# A minibinder against a DUF7793 protein

The target was a DUF7793 domain-containing protein from Flavobacteriaceae, possibly a single domain of a longer chain. Its binding site combined helical surfaces and loops, with exposed tyrosines among polar and charged side chains.

Target sequence: MKKSFENSYATYSLVNNILCVSYKKGQLITLPAAKKIVSDRLRLQDHISLPVLCNISDFQYANYAARNYLAHTGSLLTQAVAIVCADIEQQSMSTYFIDVCVPSVPTRVFLDEPSAFQFLHNYKKVRL

Starting binder, 63 residues: MMTEEEKKEKYKKKLKELKEKYPDLLSPSDKRFIKIIIRSGNLVAMKGLLKELEEKVEEKLAQ

Structure prediction before any mutation:
Amino acid sequence: MKKSFENSYATYSLVNNILCVSYKKGQLITLPAAKKIVSDRLRLQDHISLPVLCNISDFQYANYAARNYLAHTGSLLTQAVAIVCADIEQQSMSTYFIDVCVPSVPTRVFLDEPSAFQFLHNYKKVRL
Amino acid sequence: MMTEEEKKEKYKKKLKELKEKYPDLLSPSDKRFIKIIIRSGNLVAMKGLLKELEEKVEEKLAQ
């Protein structure tokens, strides 16, 4: 059974116990937006820790405060993060994010969803 | 009234000027990313990165 939710910034879906977050096209993501994105993710997770796939193909930019929040406090109940990019520019942006913010959980960048799911599958077995 | 292309050139110029004027206050990652963002044509990212790095430089100059 599919579980999904949508807000102004993203769509969320649970696919084989991996939480998929697809960012919408929009303006600069600031700290209030990042907090809303995380708050709705946590509500959907209902206290269950999950691997997360972030599809950023429609994403444009998040400022430092938003990125830092997502990388640390905003990683609550995430076992690992896979960032799926549409192109080399987004891959470079994601690499900059990781270099600057140093996320609290295992975080890797991919150019396709199958590879991202394969990476995240390794974290579905961690319960405690 | 500025067009989107005029805005892109404005932000590219400001990002280059920031890198030229304060190279020692920007990290290697910052300088690399400026180059990538200028090439990208992503107006939202150019504007956001410029503000972010201007604040970083201003803060360091106040120390």

All structures and binding effects described here were computed, not measured. Each round changed the parent, meaning the best design up to that point, and was compared with it.

At the start, the binder's second helix laid Ser29, Asp30 and Phe33 against target Tyr96, with Phe33 also reaching target Tyr61 and Met93. Binder Ile36 touched target Ser92. Binder Asn42, in the following loop, and Val44, Ala45 and Glu52, in the third helix, engaged the stretch around target Tyr61.

## Around target Tyr61 and Gln60

Round 1 changed serine 40 to aspartate and alanine 45 to arginine, and the modelled interaction got weaker. In the parent, binder Ser40 had lain against target Glu89 and formed a hydrogen bond to it, while binder Ala45 rested on target Tyr61. The variant could not be placed reliably, so its contacts were unknown. Aspartate might have repelled the glutamate, and arginine might have been too large for a space filled by a methyl group. The parent was kept.

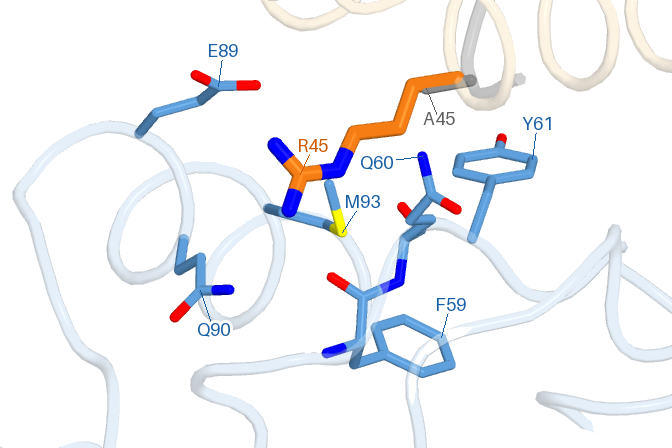
Alanine 45 to arginine, overlaid on the parent's pose near target Gln60, Tyr61, Glu89 and Met93, with the old side chain gray, the new one orange and target residues blue. In every panel, a dashed line is a polar contact in that particular model; the text follows the consensus of the predictions, so the two can differ.

In round 2, leucine 49 to asparagine and glutamate 52 to aspartate gave a predicted loss and were discarded. Binder Leu49 had only grazed target Tyr61 and Tyr96. Binder Glu52 had made a hydrogen bond to target Tyr61, leaned on Tyr64 and formed a salt bridge with Arg67. No dependable pose emerged for the variant. Aspartate kept the charge but, being one carbon shorter, may have fallen short of these partners. Losing the hydrophobic leucine could also have contributed.

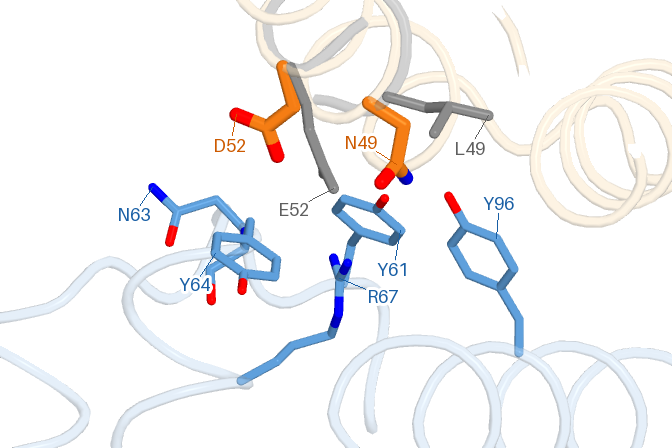
Leucine 49 to asparagine and glutamate 52 to aspartate, overlaid on the parent's pose beside target Tyr61, Tyr64, Arg67 and Tyr96.

Round 3, asparagine 42 to histidine, was inferior by the score and was dropped. From its place in the loop, binder Asn42 had formed a hydrogen bond to the backbone of target Gln60. With histidine, the binder's position became uncertain. An imidazole can also make hydrogen bonds, but its bulk and geometry probably suited this spot less well than the short amide.

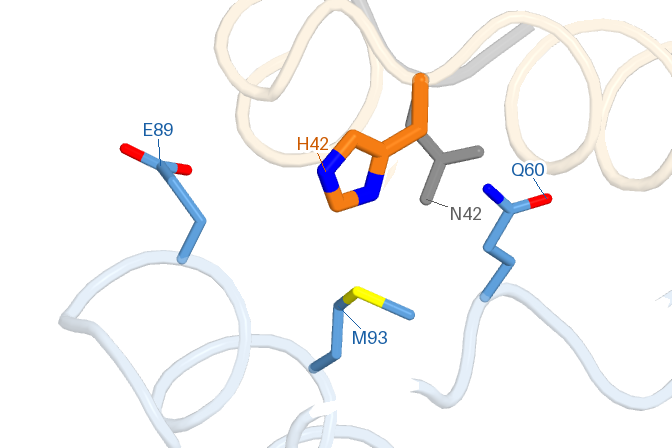
Asparagine 42 to histidine, with target Gln60, Glu89 and Met93.

## The two edges of the site

Round 4 changed serine 29 to aspartate and glycine 41 to asparagine, producing a large predicted gain. Binder Ser29 had touched target Tyr96, whereas Asp29 lay against target Val100. Loop position 41 made no lasting contact with the target before or after. Elsewhere, binder Arg32 settled on target Tyr96 and formed a salt bridge with Asp99, and binder Phe33 exchanged its contact with target Met93 for one with Arg67. The hydrogen bonds from binder Asp30 to target Tyr96 and from binder Asn42 to the target Gln60 backbone disappeared.

This pattern suggested that the second helix had reseated itself, perhaps helped by the new salt bridge. Neither change could be credited alone, and both passed into the new parent.

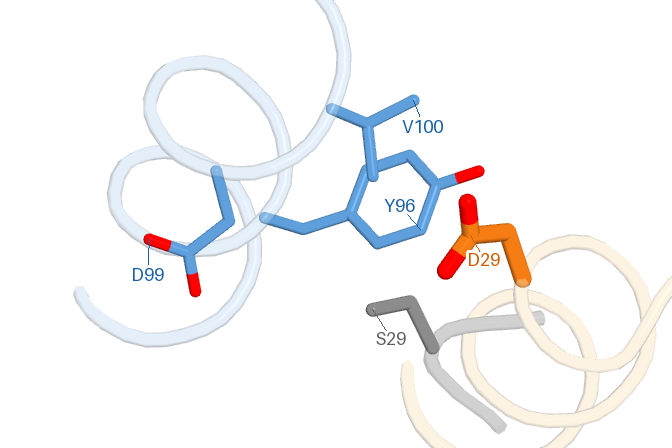
Serine 29 to aspartate, with target Tyr96, Asp99 and Val100.

Valine 44 to glutamine, in round 5, was predicted to impair binding severely and was not kept. Binder Val44 had nestled against target Gln27, Leu28 and Gln60, and the variant had no trustworthy pose. A compact hydrophobic side chain probably suited the leucine and the carbon portions of those glutamines better than a longer, polar one.

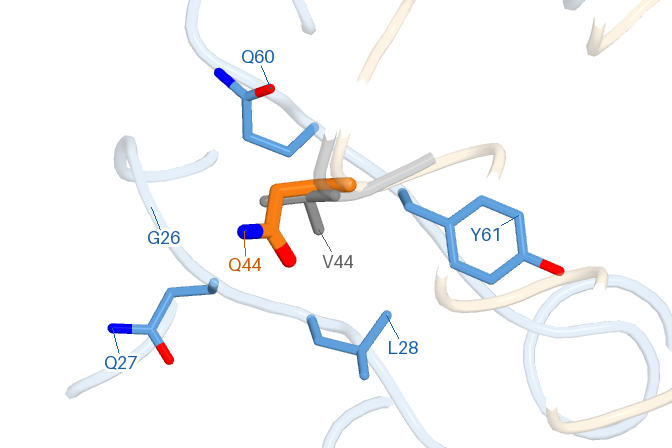
Valine 44 to glutamine, with target Gln27, Leu28, Gln60 and Tyr61.

With aspartate 29 to methionine and arginine 39 to lysine, round 6 underperformed in silico by a wide margin, leaving the parent in place. Binder Asp29 had touched target Val100, and binder Arg39 had only brushed target Glu89. The variant's placement was unresolved. Methionine might seem a natural partner for valine, but its length could have been awkward here. The lysine's share of the loss remained unknown.

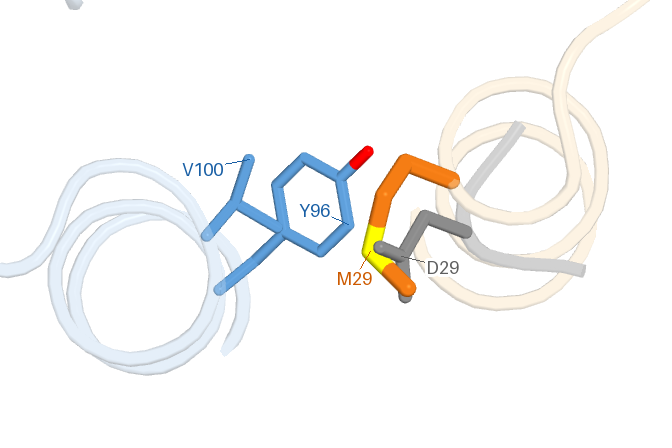
Aspartate 29 to methionine, beside target Tyr96 and Val100.

## The binder's first helix

Round 7 changed lysine 7 to glutamine and proline 23 to glycine. The result was superior by the score and became the parent. Both positions lay in the first helix, and neither touched the target consistently before or after. The only difference noted at the interface was that binder Glu52 lost a contact with target Asn63, which did not explain the gain. An indirect effect through the binder's fold was possible.

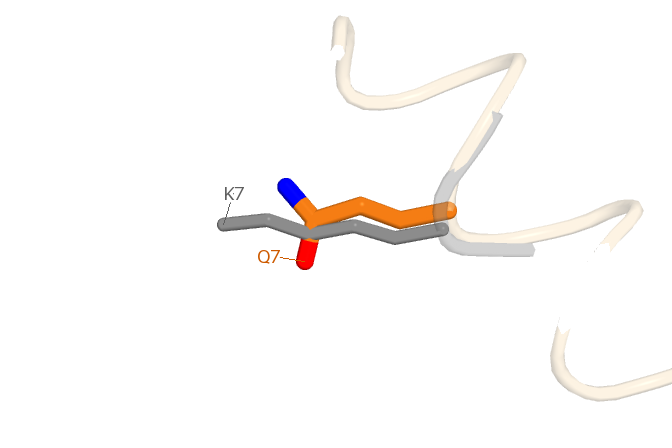
Lysine 7 to glutamine, with no target residue near enough to be drawn.

## Between target Tyr61 and Tyr96

In round 8, phenylalanine 33 to aspartate made the modelled interaction much weaker and was rejected. Binder Phe33, in the second helix, had contacted target Tyr61, Arg67 and Tyr96. With aspartate, no convincing complex was obtained. Although a carboxylate could in principle pair with the arginine, it offered no ring surface to the tyrosines and would have been costly to shield from water.

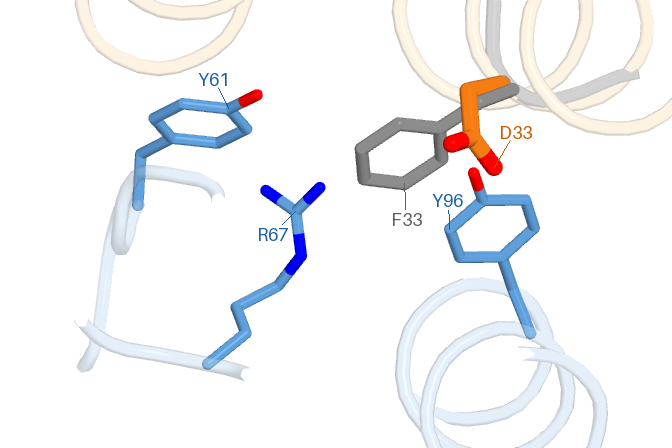
Phenylalanine 33 to aspartate, overlaid on the parent's pose among target Tyr61, Arg67 and Tyr96.

Round 9 changed phenylalanine 33 to histidine, which was predicted to improve binding and was carried forward. Binder His33 retained the contacts with target Tyr61 and Tyr96 but gave up the one with Arg67. The backbone of binder Asp29 gained a hydrogen bond to target Tyr96. Together with the aspartate result, this implied that the position favored a flat aromatic ring. The smaller imidazole may have let the helix sit more snugly.

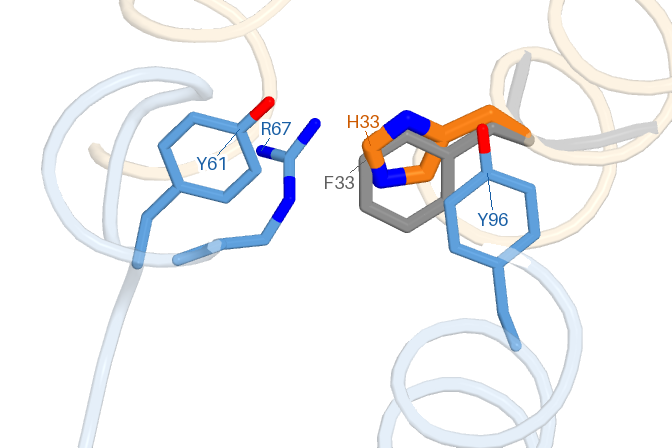
Phenylalanine 33 to histidine, with target Tyr61, Arg67 and Tyr96.

## The polar contacts at target Gln60 and Arg67

Asparagine 42 to glutamine brought a large predicted loss in round 10 and was set aside. Binder Asn42 had been hydrogen-bonded to target Gln60 in this parent, and the variant could not be positioned with any certainty. Glutamine carried the same amide one carbon farther out. As with histidine, the likely difficulty was a larger side chain where short reach was needed.

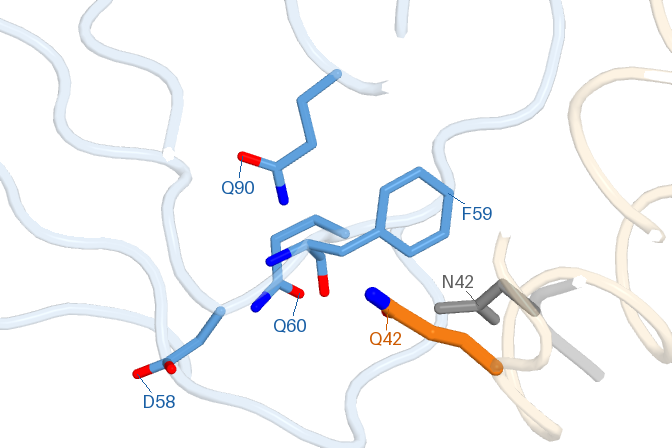
Asparagine 42 to glutamine, with target Asp58, Phe59, Gln60 and Gln90.

Round 11 combined alanine 45 to glycine with glutamate 52 to methionine, and proved far inferior by the score. Binder Ala45 had rested on target Tyr61. Binder Glu52 had made hydrogen bonds to target Tyr61 and the Tyr64 backbone, alongside its packing with Tyr64 and its salt bridge to Arg67. The variant's pose was unreliable. Methionine could not reproduce that polar network, while glycine removed a methyl group and may have loosened the helix. Either could have been responsible, and neither was kept.

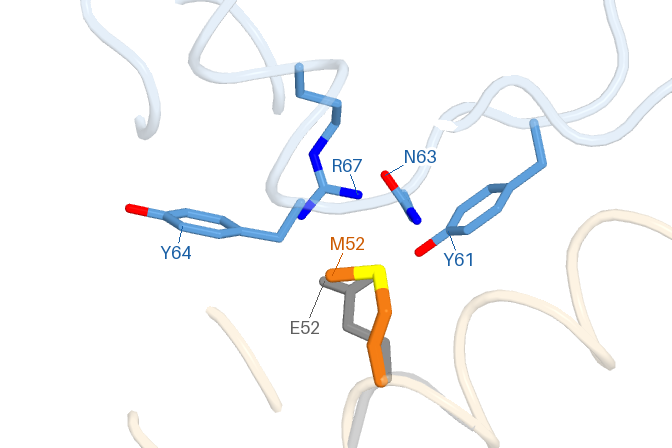
Glutamate 52 to methionine, overlaid on the parent's pose beside target Tyr61, Asn63, Tyr64 and Arg67.

Glutamate 52 to lysine, alone in round 12, was predicted to impair binding heavily and was discarded. It replaced the carboxylate that had linked target Tyr61, Tyr64 and Arg67, and no credible pose remained. Lysine could not accept hydrogen bonds and probably repelled the arginine. The aspartate, methionine and lysine variants were all consistent with a need for both negative charge and glutamate's length, though only lysine was tested alone.

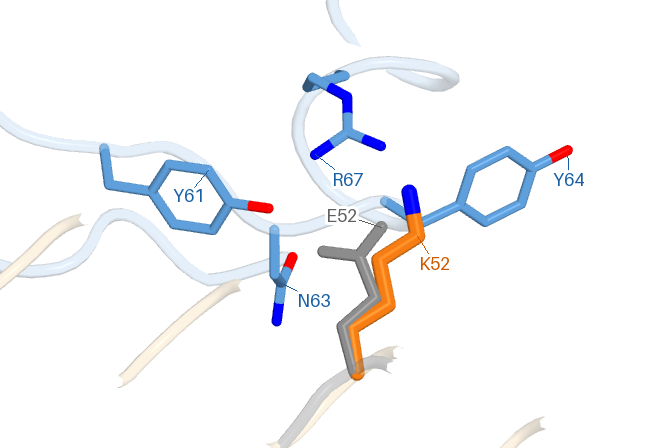
Glutamate 52 to lysine, overlaid on the parent's pose near target Tyr61, Asn63, Tyr64 and Arg67.

Round 13 paired asparagine 42 to glutamine with glutamate 52 to lysine, and the modelled interaction again became far weaker. The parent's links to target Gln60 and to Tyr61, Tyr64 and Arg67 were altered at once, and the binder found no well-defined position. Each change had caused a large predicted loss separately, and there was no sign of compensation. The parent stood.

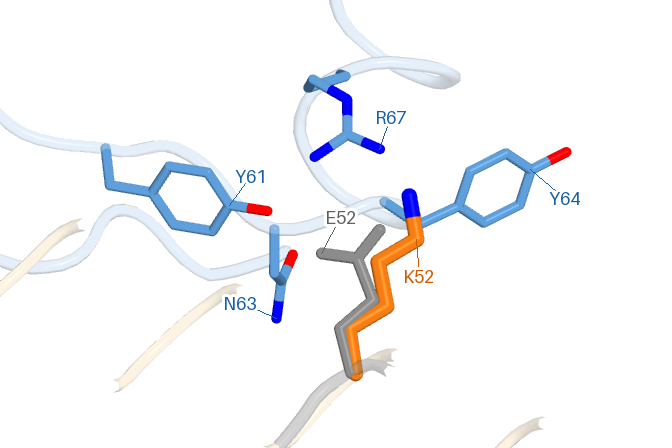
Glutamate 52 to lysine in the double variant, overlaid on the parent's pose with target Tyr61, Asn63, Tyr64 and Arg67.

## Along target Met93, Tyr96 and Val100

In round 14, isoleucine 37 to tyrosine underperformed badly in silico and was dropped. Binder Ile37, in the second helix, had fitted against target Tyr61 and Met93. The variant's pose was uncertain, but a large phenolic ring probably crowded a hydrophobic space that isoleucine already filled.

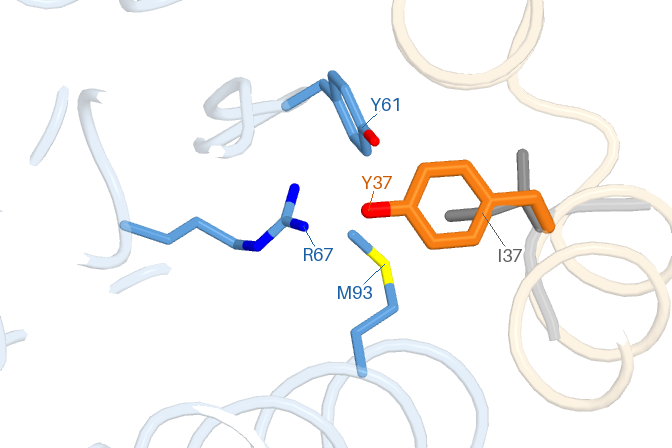
Isoleucine 37 to tyrosine, overlaid on the parent's pose beside target Tyr61, Arg67 and Met93.

Round 15 changed isoleucine 37 to leucine and leucine 49 to valine, with a large predicted loss, and neither was retained. Binder Ile37 had contacted target Tyr61 and Met93, while Leu49 had merely skimmed Tyr61. No reliable placement was found. Both changes preserved hydrophobic character, so shape may have mattered: leucine branches farther from the backbone than isoleucine, and valine might have left a gap in the binder's own packing. Their effects could not be separated.

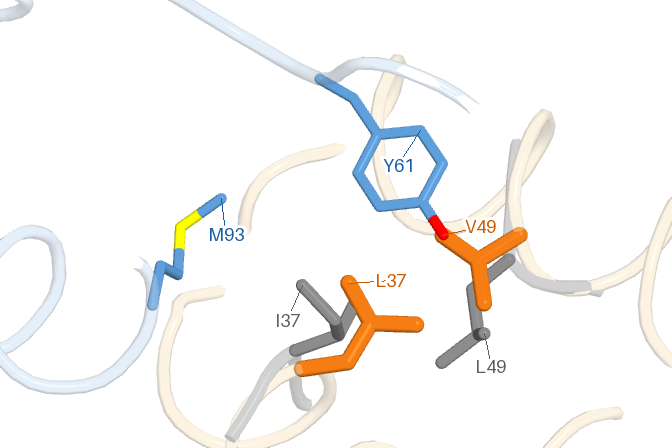
Isoleucine 37 to leucine and leucine 49 to valine, overlaid on the parent's pose near target Tyr61 and Met93.

Aspartate 29 to threonine, in round 16, was markedly inferior by the score and was not adopted. Binder Thr29 still touched target Val100, but the backbone hydrogen bond to target Tyr96 was gone. Aspartate often stabilizes the first turn of a helix, and it may have held this backbone in a favorable position. That reading also fitted the poorer results with serine and methionine, although those comparisons involved second changes.

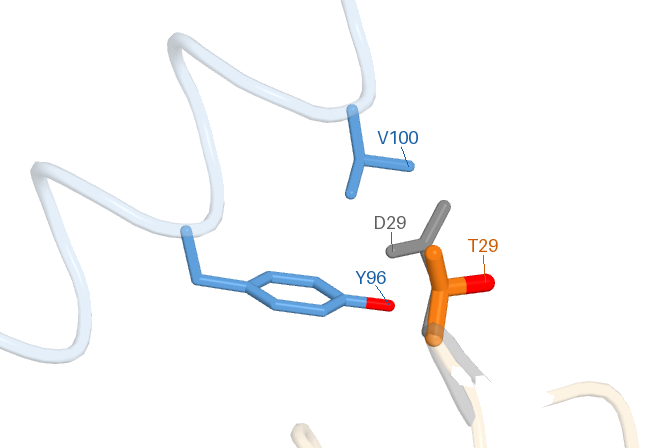
Aspartate 29 to threonine, with target Tyr96 and Val100.

## The whole interface

The best design was that of round 9, far superior to the start by the score and with a confidently predicted interface. It carried lysine 7 to glutamine, proline 23 to glycine, serine 29 to aspartate, phenylalanine 33 to histidine and glycine 41 to asparagine.

Final sequence: MMTEEEQKEKYKKKLKELKEKYGDLLSPDDKRHIKIIIRSNNLVAMKGLLKELEEKVEEKLAQ

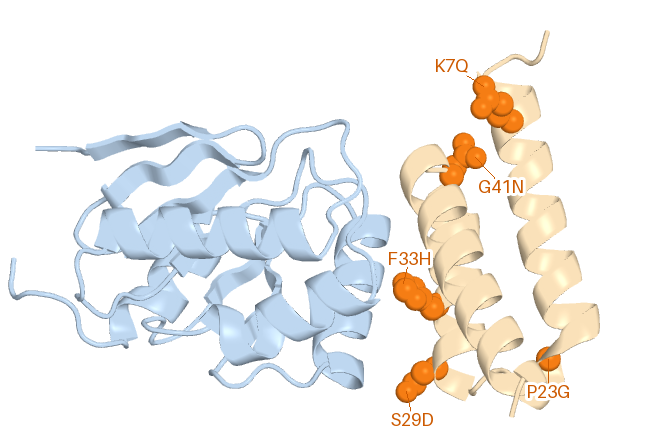
The final complex, with the target pale blue, the binder pale orange and side chains that differ from the start shown as orange spheres.

The predictions favored a binder built closely around target Tyr61 and Tyr96. A ring at binder position 33, preferably histidine, bridged the two. Binder Ile37 and Ala45 supplied compact hydrophobic surfaces against target Tyr61, and binder Val44 did so against target Leu28. Binder Ile36, never varied, covered target Ser92, Met93 and Tyr96.

Around this center, the models favored glutamate at binder position 52 for target Tyr61, Tyr64 and Arg67, asparagine at 42 for target Gln60, and aspartate at 29 beside target Tyr96 and Val100. Binder Arg32, also never varied, paired with target Asp99.

The predictions argued against charge reversal at binder position 52, a small acid at 33, a longer polar side chain at 44, extra bulk at 37 or 42, and threonine at 29. Even the step from asparagine to glutamine brought a large predicted loss, so the modelled site appeared to select for reach and shape as well as chemical class.